# Antibody mutations at the interface with SdhE

The target is the FAD assembly factor SdhE from a Rhodospirillaceae bacterium.

Target sequence: MDDRRKRILYRANHRGMTETDRLLGGFADAHLDAMTGPELDEFELLLDQGDNELLSWILADAPDNPDFAGNLVLKRIIAFKNNL

Starting antibody Fv, numbered sequentially along each chain: VH: QVQLQQSDAELVKPGASVKISCKASGYTFTENRMHWVKQKPEQGLEWIGYISPSWGIAKYNEKFKGKATLTADKSSSTAYMQLNSLTSEDSAVYFCKMELLPYWGQGTTLTVSS VL: DIVMTQSQKFMSTSLGNRVSVTCKASQNVLIFLAWFQQKPGQSPKTLIYSISKRKSGVPDRFTGSGSGTDFTLTINNVQSEDLAEYFCQQGLSTSLTFGGGTKLEIK

Predicted starting complex, target first:
């Protein structure tokens, strides 16, 4: 596992909020290894967002920020949540 | 079709170790954490831990640290649980369970007797 | 740990009736609530996940409802094959916890 993926995995699992640790950490455990460079870029953008914003977007099945409406990794996290 | 096929029932003596397998098919093995659950007769379900097949990272219920060791083999799509230093308290049915779209294995009965 | 409580250990009903199995969580578990059915000598079978989503192949007489800490599995038009034990589970924590179970009997 390269250093970039190690950092993403750590950040996804250490949000400090049980809900986002569960969702982002679980998604990273399942999918991070197979992600392409562009997917890693999109995931890092999500990891930079606050926990309350991310949680609200994921539970509502959509971001309320138009900058993230096209983020494909967010759509995959939403699909992941809907299969829990 | 998703299937979790567990290894056969085990009859073992106290102090021994046993390794229970859970072979997965019908989905991408590395994309789903595998949980292990203990059930004794007339008692509830008790979570043992999970293994992340992609990273080989396991998390344990504190009660089972030192008792259980969880591993996964990506090439055979098989999760394993080893139970050490067996006592009669370890006699139970053990299930593997997927985290996502949760299917359950059929269970493996472990009997520890003198 | 998140404690899941099923206060009714046993319930009795008649064929065709409606029954409700309740489950209470010690804290808000958001959408991460599942229901399982276990018949004697069998493994658990997932009925409901994400509070109210019926797993494929589960009859529509099984419905899940609730929010926050209080959850209900409702079985409409109870059939003889519904004689089983029913468990709730929280999945908010990866350290999964289960309710103690509710055994459904048919008079």
């Amino acid at each position: 596992m390269d250093d970039r993926r190690k950092r993403i995995l750590y950040r996804a699992n250490h949000r400090g909020m049980t809900e986002t640790d569960r969702l982002l950490g679980g998604f990273a455990d399942a999918h991070l290894d197979a992600m392409t460079g562009p997917e890693l870029d999109e995931f890092e953008l999500l990891l930079d967002q606050g926990d309350n914003e991310l949680l609200s977007w994921i539970l509502a099945d959509a971001p309320d920020n138009p900058d993230f409406a096209g983020n494909l990794v967010l759509k995959r996290i939403i699909a992941f949540k809907n299969n829990l | 079709q998703v299937q979790l096929q567990q290894s056969d029932a085990e009859l073992v003596k106290p102090g021994a170790s046993v390794k229970i397998s859970c072979k997965a098919s019908g989905y991408t093995f590395t994309e789903n954490r595998m949980h292990w659950v203990k059930q004794k007769p007339e008692q509830g379900l008790e979570w043992i831990g999970y293994i992340s097949p992609s990273w080989g990272i396991a998390k344990y219920n504190e009660k089972f640290k030192g008792k259980a060791t969880l591993t996964a083999d990506k090439s055979s799509s098989t999760a394993y649980m080893q139970l050490n230093s067996l006592t009669s308290e370890d006699s139970a049915v053990y299930f593997c369970k997927m985290e996502l779209l949760p299917y359950w294995g059929q269970g493996t009965t472990l009997t520890v007797s003198s | 740990d998140i404690v899941m409580t099923q206060s009714q250990k046993f319930m009795s009903t008649s064929l065709g009736n409606r029954v409700s199995v309740t489950c209470k969580a010690s804290q808000n578990v958001l959408i991460f609530l599942a229901w399982f059915q276990q018949k004697p000598g069998q493994s658990p079978k997932t009925l409901i996940y994400s509070i109210s989503k019926r797993k494929s192949g589960v009859p529509d007489r099984f419905t899940g409802s609730g929010s926050g800490t209080d959850f209900t599995l409702t079985i409409n038009n109870v059939q003889s094959e519904d004689l089983a034990e029913y468990f709730c589970q929280q999945g908010l924590s990866t350290s999964l916890t289960f309710g103690g179970g509710t055994k459904l009997e048919i008079k």

All structures and binding outcomes here are computer predictions, not measurements.

## Contacts along the target from Thr18 to His31

Is light-chain p.Leu92Met predicted to be deleterious to binding of the target?

Result: Yes, strongly so, and the starting design remains the parent sequence. Leu92, in CDR-L3, rests against target Thr18 and Glu19, whereas the methionine candidate cannot be placed reliably on the target. Both side chains are hydrophobic, so leucine's compact, branched shape may be what matters.

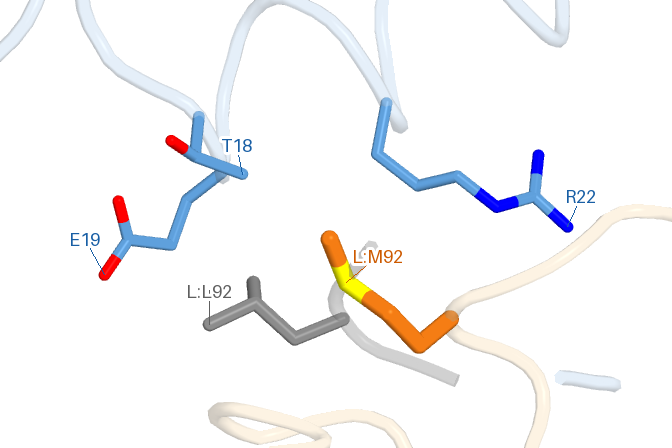
Light-chain p.Leu92Met beside target Thr18, Glu19 and Arg22, with the old side chain gray, the new one orange and target residues blue. In every panel, a dashed line is a polar contact in that particular model; only those that persist from model to model count as bonds in the text.

What is the predicted net effect on binding when the parent sequence acquires heavy-chain p.Glu99Tyr?

Result: A large net loss, and the mutation is dropped. Glu99, in CDR-H3, lies against target Arg22 and forms a salt bridge with it. Tyrosine yields no dependable model of the complex, probably because a neutral ring cannot replace that charge pairing.

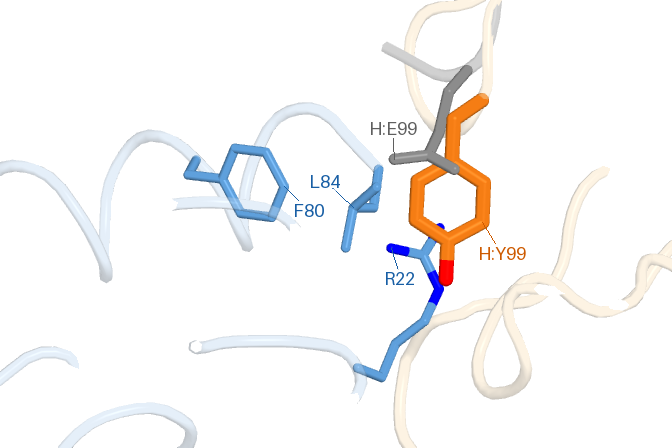
Heavy-chain p.Glu99Tyr, overlaid on the parent's pose, with target Arg22, Phe80 and Leu84.

Is binding expected to be worse or better with heavy-chain p.Glu31Ser?

Result: Worse, so Glu31 stays. This CDR-H1 residue touches target Ala30 and His31, and with serine the binding position becomes uncertain. Serine may be too short to reach that helical surface, and it also lacks the charge.

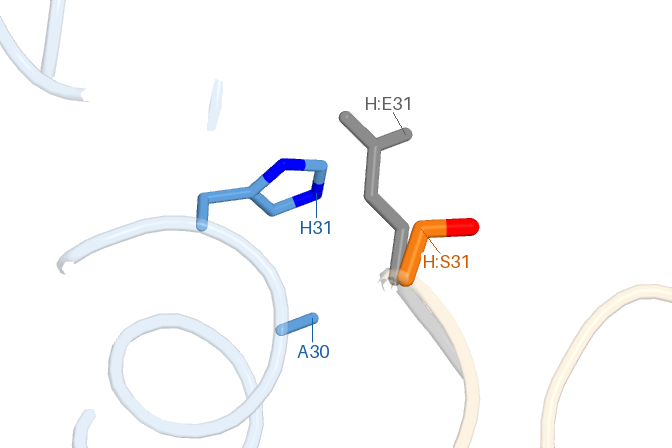
Heavy-chain p.Glu31Ser with target Ala30 and His31.

## The heavy-chain loops

Would heavy-chain p.Leu100Val disrupt predicted binding?

Result: No, binding looks undisturbed, but without a gain the parent sequence stands. Leu100, in CDR-H3, contacts target Phe80, Asn83 and Leu84. The smaller valine keeps the first two and loses Leu84, which suggests that this contact contributes little.

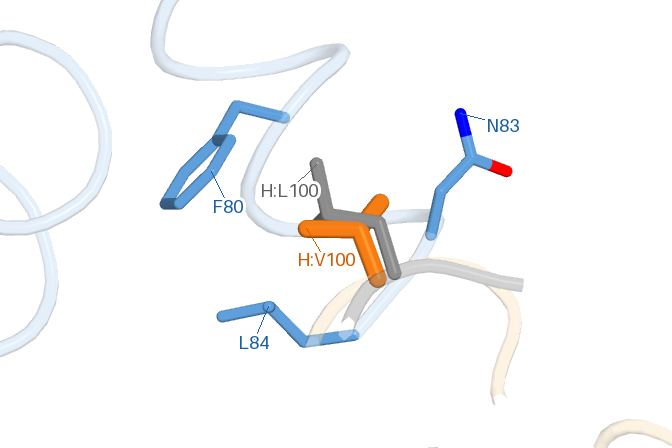
Heavy-chain p.Leu100Val with target Phe80, Asn83 and Leu84.

Is heavy-chain p.Ser54Met deleterious to modelled binding?

Result: No, it is about neutral and is not carried forward. Ser54, in CDR-H2, only grazes target Asp29 and Asp33, while methionine reaches far enough to lie against Asp33. There appears to be room, but a nonpolar side chain probably gains little beside a carboxylate.

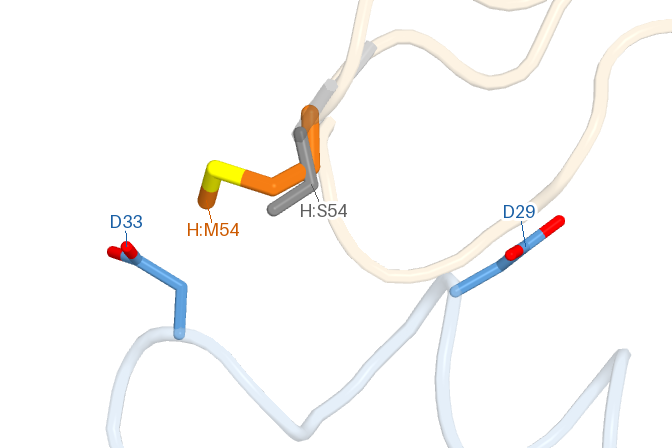
Heavy-chain p.Ser54Met with target Asp29 and Asp33.

What net effect does heavy-chain p.Trp55Ile have on computed binding?

Result: A large net loss, so tryptophan is retained. Trp55, in CDR-H2, covers target Met1, Leu9, Asp29, Leu32 and Asp33, and hydrogen-bonds to the Asp29 backbone. The isoleucine candidate has no trustworthy placement. Although hydrophobic, it lacks both the broad ring and its NH donor, and either loss could be responsible.

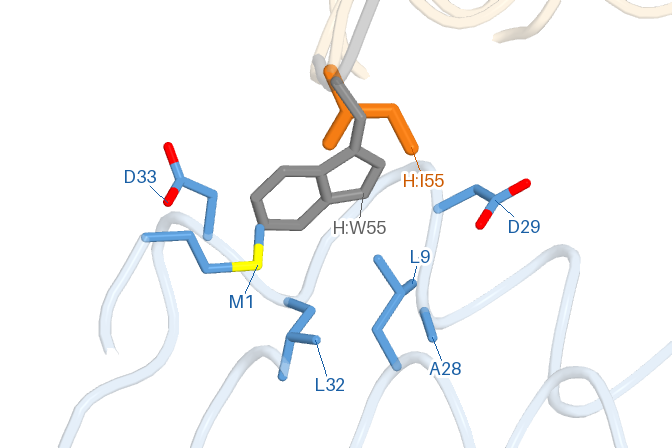
Heavy-chain p.Trp55Ile with target Met1, Leu9, Ala28, Asp29, Leu32 and Asp33.

Does heavy-chain p.Arg33Ser make predicted binding worse or better?

Result: Much worse, and it is discarded. Arg33, in CDR-H1, forms a salt bridge with target Asp29 but also sits near the positive target Arg22. Serine leaves the arrangement of the complex in doubt. The salt bridge seems to be worth more than any relief from repulsion between the arginines.

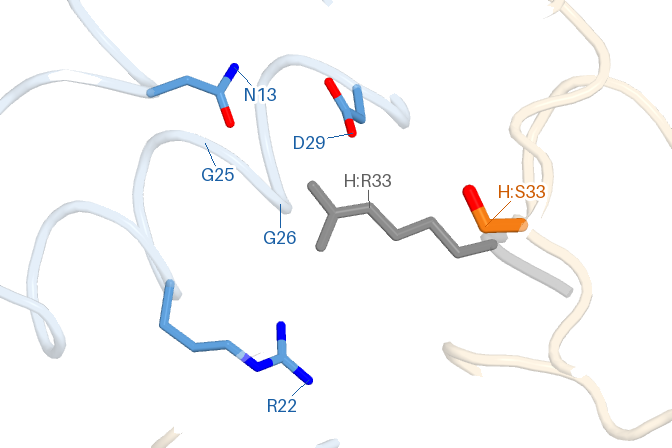
Heavy-chain p.Arg33Ser, overlaid on the parent's pose, with target Asn13, Arg22, Gly25, Gly26 and Asp29.

## The light-chain loops

Would light-chain p.Phe32Tyr be expected to disrupt binding?

Result: Yes, severely, so Phe32 stays. This CDR-L1 ring nestles against target Leu23 and Leu84, while the tyrosine version gives no reliable complex. The only addition is a hydroxyl, which may be crowded or left without a hydrogen-bond partner among the leucines.

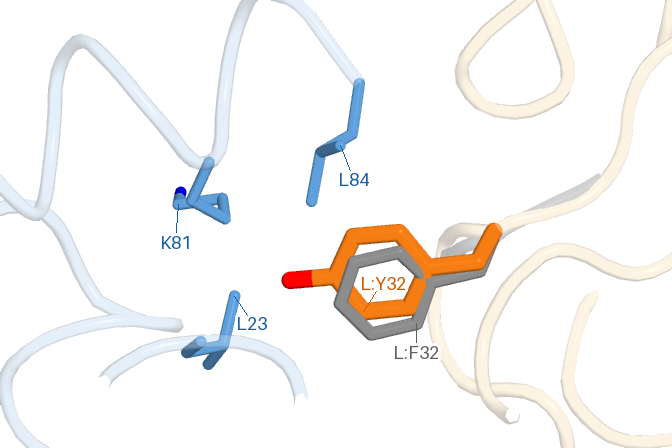
Light-chain p.Phe32Tyr with target Leu23, Lys81 and Leu84.

Is light-chain p.Gly91Tyr deleterious to predicted binding?

Result: Yes, highly deleterious, and glycine is kept. The backbone of Gly91, in CDR-L3, hydrogen-bonds to target Arg22. With tyrosine, no binding position is well supported. A bulky ring could obstruct this close approach or change the loop shape that glycine permits.

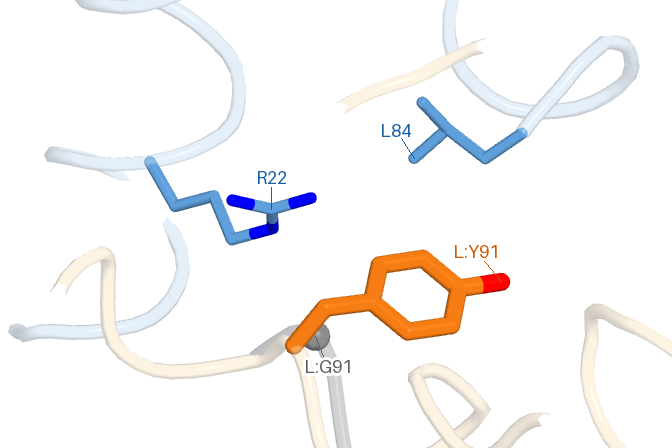
Light-chain p.Gly91Tyr with target Arg22 and Leu84.

What is the net effect on modelled binding when the parent sequence takes light-chain p.Leu92Tyr?

Result: A net loss, milder than with methionine, and Leu92 remains. Leucine's contacts with target Thr18 and Glu19 again give way to an uncertain complex. A flat, polar-tipped ring apparently suits this spot less well than a branched aliphatic group.

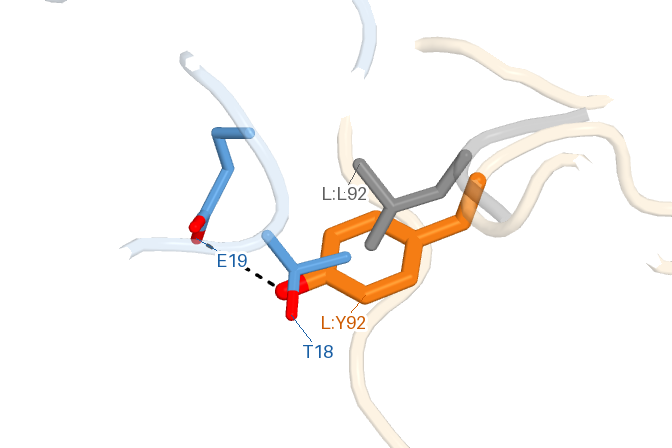
Light-chain p.Leu92Tyr with target Thr18 and Glu19.

## The margins of the interface

Is computed binding worse or better with heavy-chain p.Glu31Asp?

Result: Much worse, and the parent sequence is unchanged. Aspartate keeps the charge of Glu31, yet no dependable placement emerges. Together with the serine result, this suggests that glutamate's reach toward target Ala30 and His31 matters. The contacts do not explain why aspartate fares worse than serine.

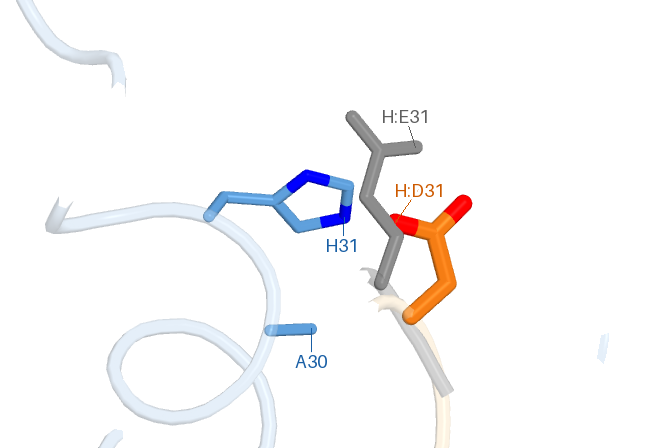
Heavy-chain p.Glu31Asp with target Ala30 and His31.

Would light-chain p.Ser93Arg disrupt binding in the prediction?

Result: Yes, badly, so it is set aside. Ser93, in CDR-L3, just brushes target Arg22, and the arginine candidate cannot be positioned with confidence. Added bulk or a second positive charge near Arg22 could be the cause, though the original contact is too faint to settle this.

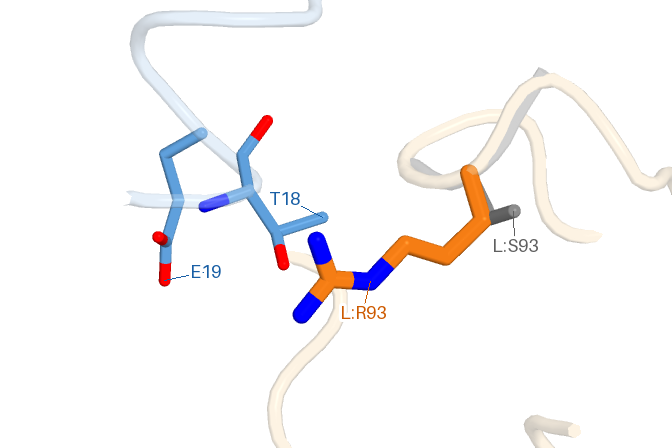
Light-chain p.Ser93Arg, overlaid on the parent's pose, with target Thr18 and Glu19.

Is heavy-chain p.Ser54Lys expected to be deleterious to binding?

Result: Yes, very much so, and Ser54 stays. Serine's light touch on target Asp29 and Asp33 is replaced by an unresolved binding mode. The contacts do not account for this: two aspartates might be expected to welcome lysine, and methionine shows that a long side chain can fit.

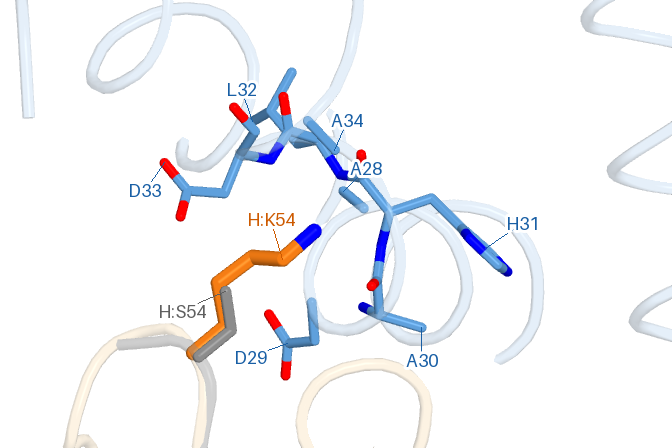
Heavy-chain p.Ser54Lys, overlaid on the parent's pose, with target residues Ala28 through Ala34.

## The third loop of each chain

What is the predicted net effect on binding of heavy-chain p.Leu100Gln?

Result: A large net gain, and this candidate becomes the parent sequence. Leucine touches target Phe80, Asn83 and Leu84, whereas glutamine keeps only Phe80. Heavy-chain Glu31 also loses contact with target Ala30. Fewer contacts do not explain the gain. Since valine is neutral, one possibility is that a polar amide suits this site better than a hydrocarbon side chain.

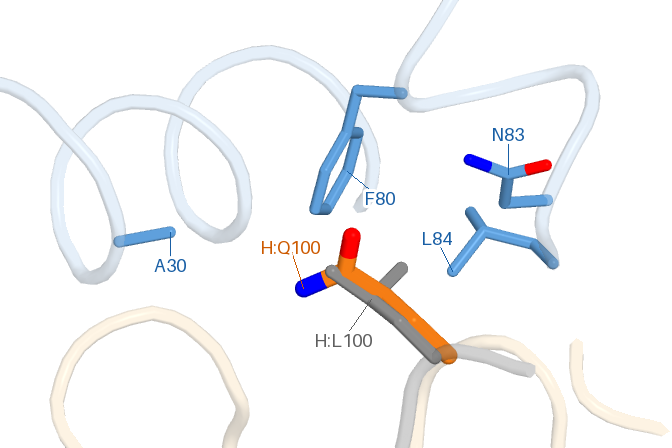
Heavy-chain p.Leu100Gln with target Ala30, Phe80, Asn83 and Leu84.

Is modelled binding worse or better when heavy-chain p.Leu101Gly is added?

Result: Worse, so the parent sequence keeps Leu101 alongside Gln100. Leu101 presses against target Asn83 and shares a backbone-to-backbone hydrogen bond with it. Glycine preserves the bond but loses the packing, and light-chain Tyr49 loses contact with target Asn83 and Leu84. The leucine side chain may therefore steady this corner of the interface.

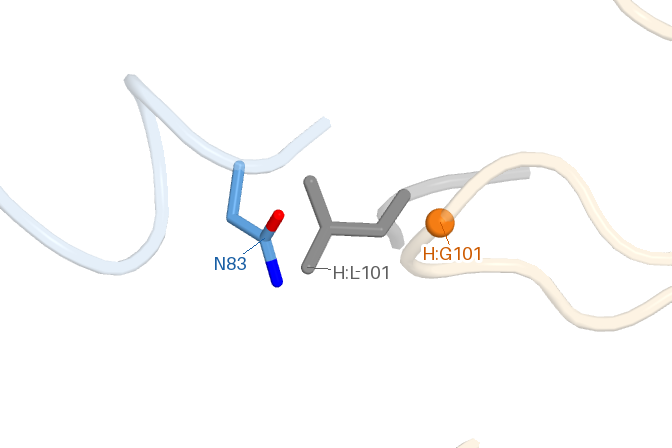
Heavy-chain p.Leu101Gly with target Asn83.

Would heavy-chain p.Glu99Leu disrupt computed binding?

Result: Yes, drastically, and Glu99 is retained. Leucine cannot form glutamate's salt bridge with target Arg22, and the complex is no longer reliably modelled. An aromatic and an aliphatic replacement both do poorly, which points to the negative charge as the feature that counts.

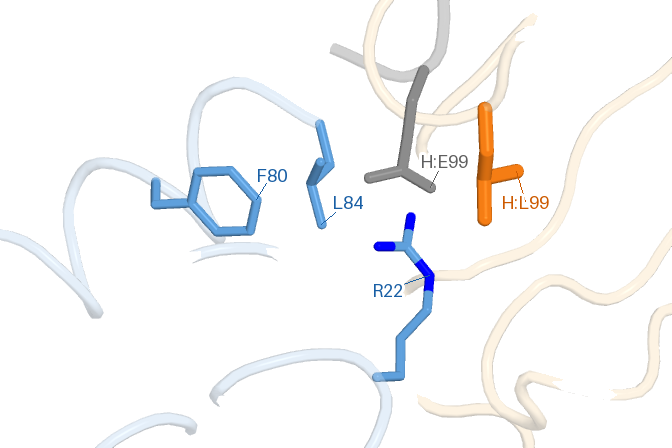
Heavy-chain p.Glu99Leu with target Arg22, Phe80 and Leu84.

Is heavy-chain p.Pro102His predicted to be deleterious to binding?

Result: No, it is advantageous and joins Gln100 in the parent sequence. Pro102, in CDR-H3, has no consistent contact with the target. Histidine lies against target Leu84 and hydrogen-bonds to its backbone, while light-chain Tyr49 gives up its own Leu84 contact. Unlike proline, histidine can donate a hydrogen bond, and the new interactions plausibly outweigh the lost one.

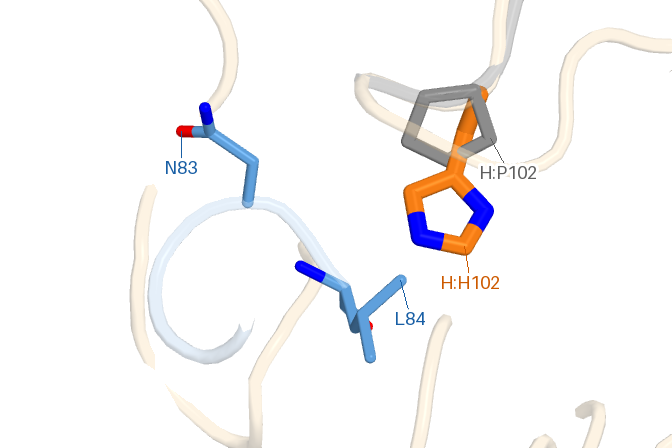
Heavy-chain p.Pro102His with target Asn83 and Leu84.

What is the expected net effect on binding when the parent sequence acquires light-chain p.Leu92Phe?

Result: A net loss, so leucine stays. Phenylalanine touches target Thr18 and Glu19 just as leucine does, but heavy-chain Glu99 no longer nestles against target Arg22. The ring may shift the fit around that arginine. As with methionine and tyrosine, leucine's shape seems hard to replace.

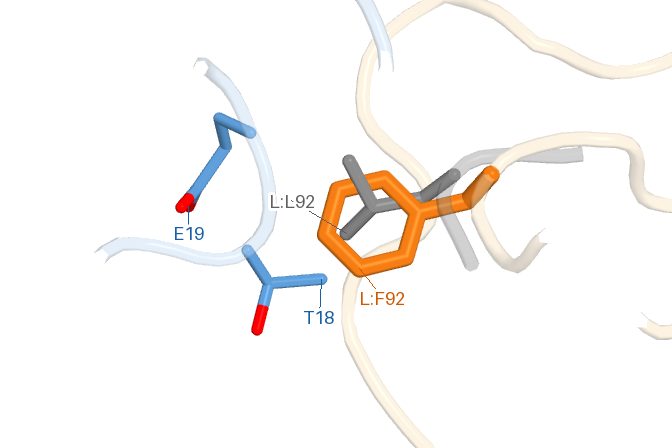
Light-chain p.Leu92Phe with target Thr18 and Glu19.

## The resulting antibody

The best design carries heavy-chain p.Leu100Gln/p.Pro102His and an unchanged light chain. Its interface is modelled with confidence, and its predicted binding is far better than that of the starting design.

Its sequence: VH: QVQLQQSDAELVKPGASVKISCKASGYTFTENRMHWVKQKPEQGLEWIGYISPSWGIAKYNEKFKGKATLTADKSSSTAYMQLNSLTSEDSAVYFCKMEQLHYWGQGTTLTVSS VL: DIVMTQSQKFMSTSLGNRVSVTCKASQNVLIFLAWFQQKPGQSPKTLIYSISKRKSGVPDRFTGSGSGTDFTLTINNVQSEDLAEYFCQQGLSTSLTFGGGTKLEIK

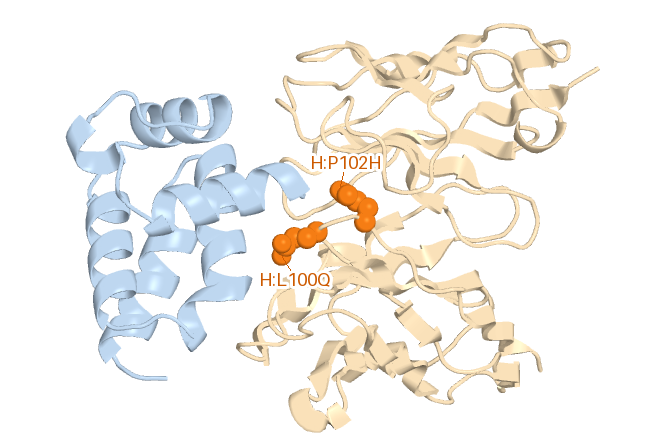
The whole final complex, with the target pale blue, the antibody pale orange and the side chains that differ from the start as orange spheres.

## What SdhE wants from a binder

Around target Arg22 and Asp29, the predictions favor complementary charges: heavy-chain Glu99 for the arginine and heavy-chain Arg33 for the aspartate. They also favor light-chain Gly91, whose backbone bonds to Arg22, and the reach of heavy-chain Glu31 toward target His31.

On the packing surfaces, they favor particular shapes. Heavy-chain Trp55 supplies a broad ring over target Met1, Leu9 and Leu32. Light-chain Phe32 offers a nonpolar ring to target Leu23 and Leu84, and light-chain Leu92 a branched side chain to target Thr18 and Glu19.

Along target Phe80 to Leu84, where both predicted gains arise, they favor heavy-chain Gln100 beside Phe80, Leu101 against Asn83, and His102 as a hydrogen-bond partner for the Leu84 backbone.

The predictions argue against removing either salt bridge, shrinking heavy-chain residues 31, 55 or 101, and adding a hydroxyl to light-chain Phe32. They also disfavor bulk at light-chain 91, methionine or an aromatic ring at light-chain 92, and long positive side chains at heavy-chain 54 or light-chain 93.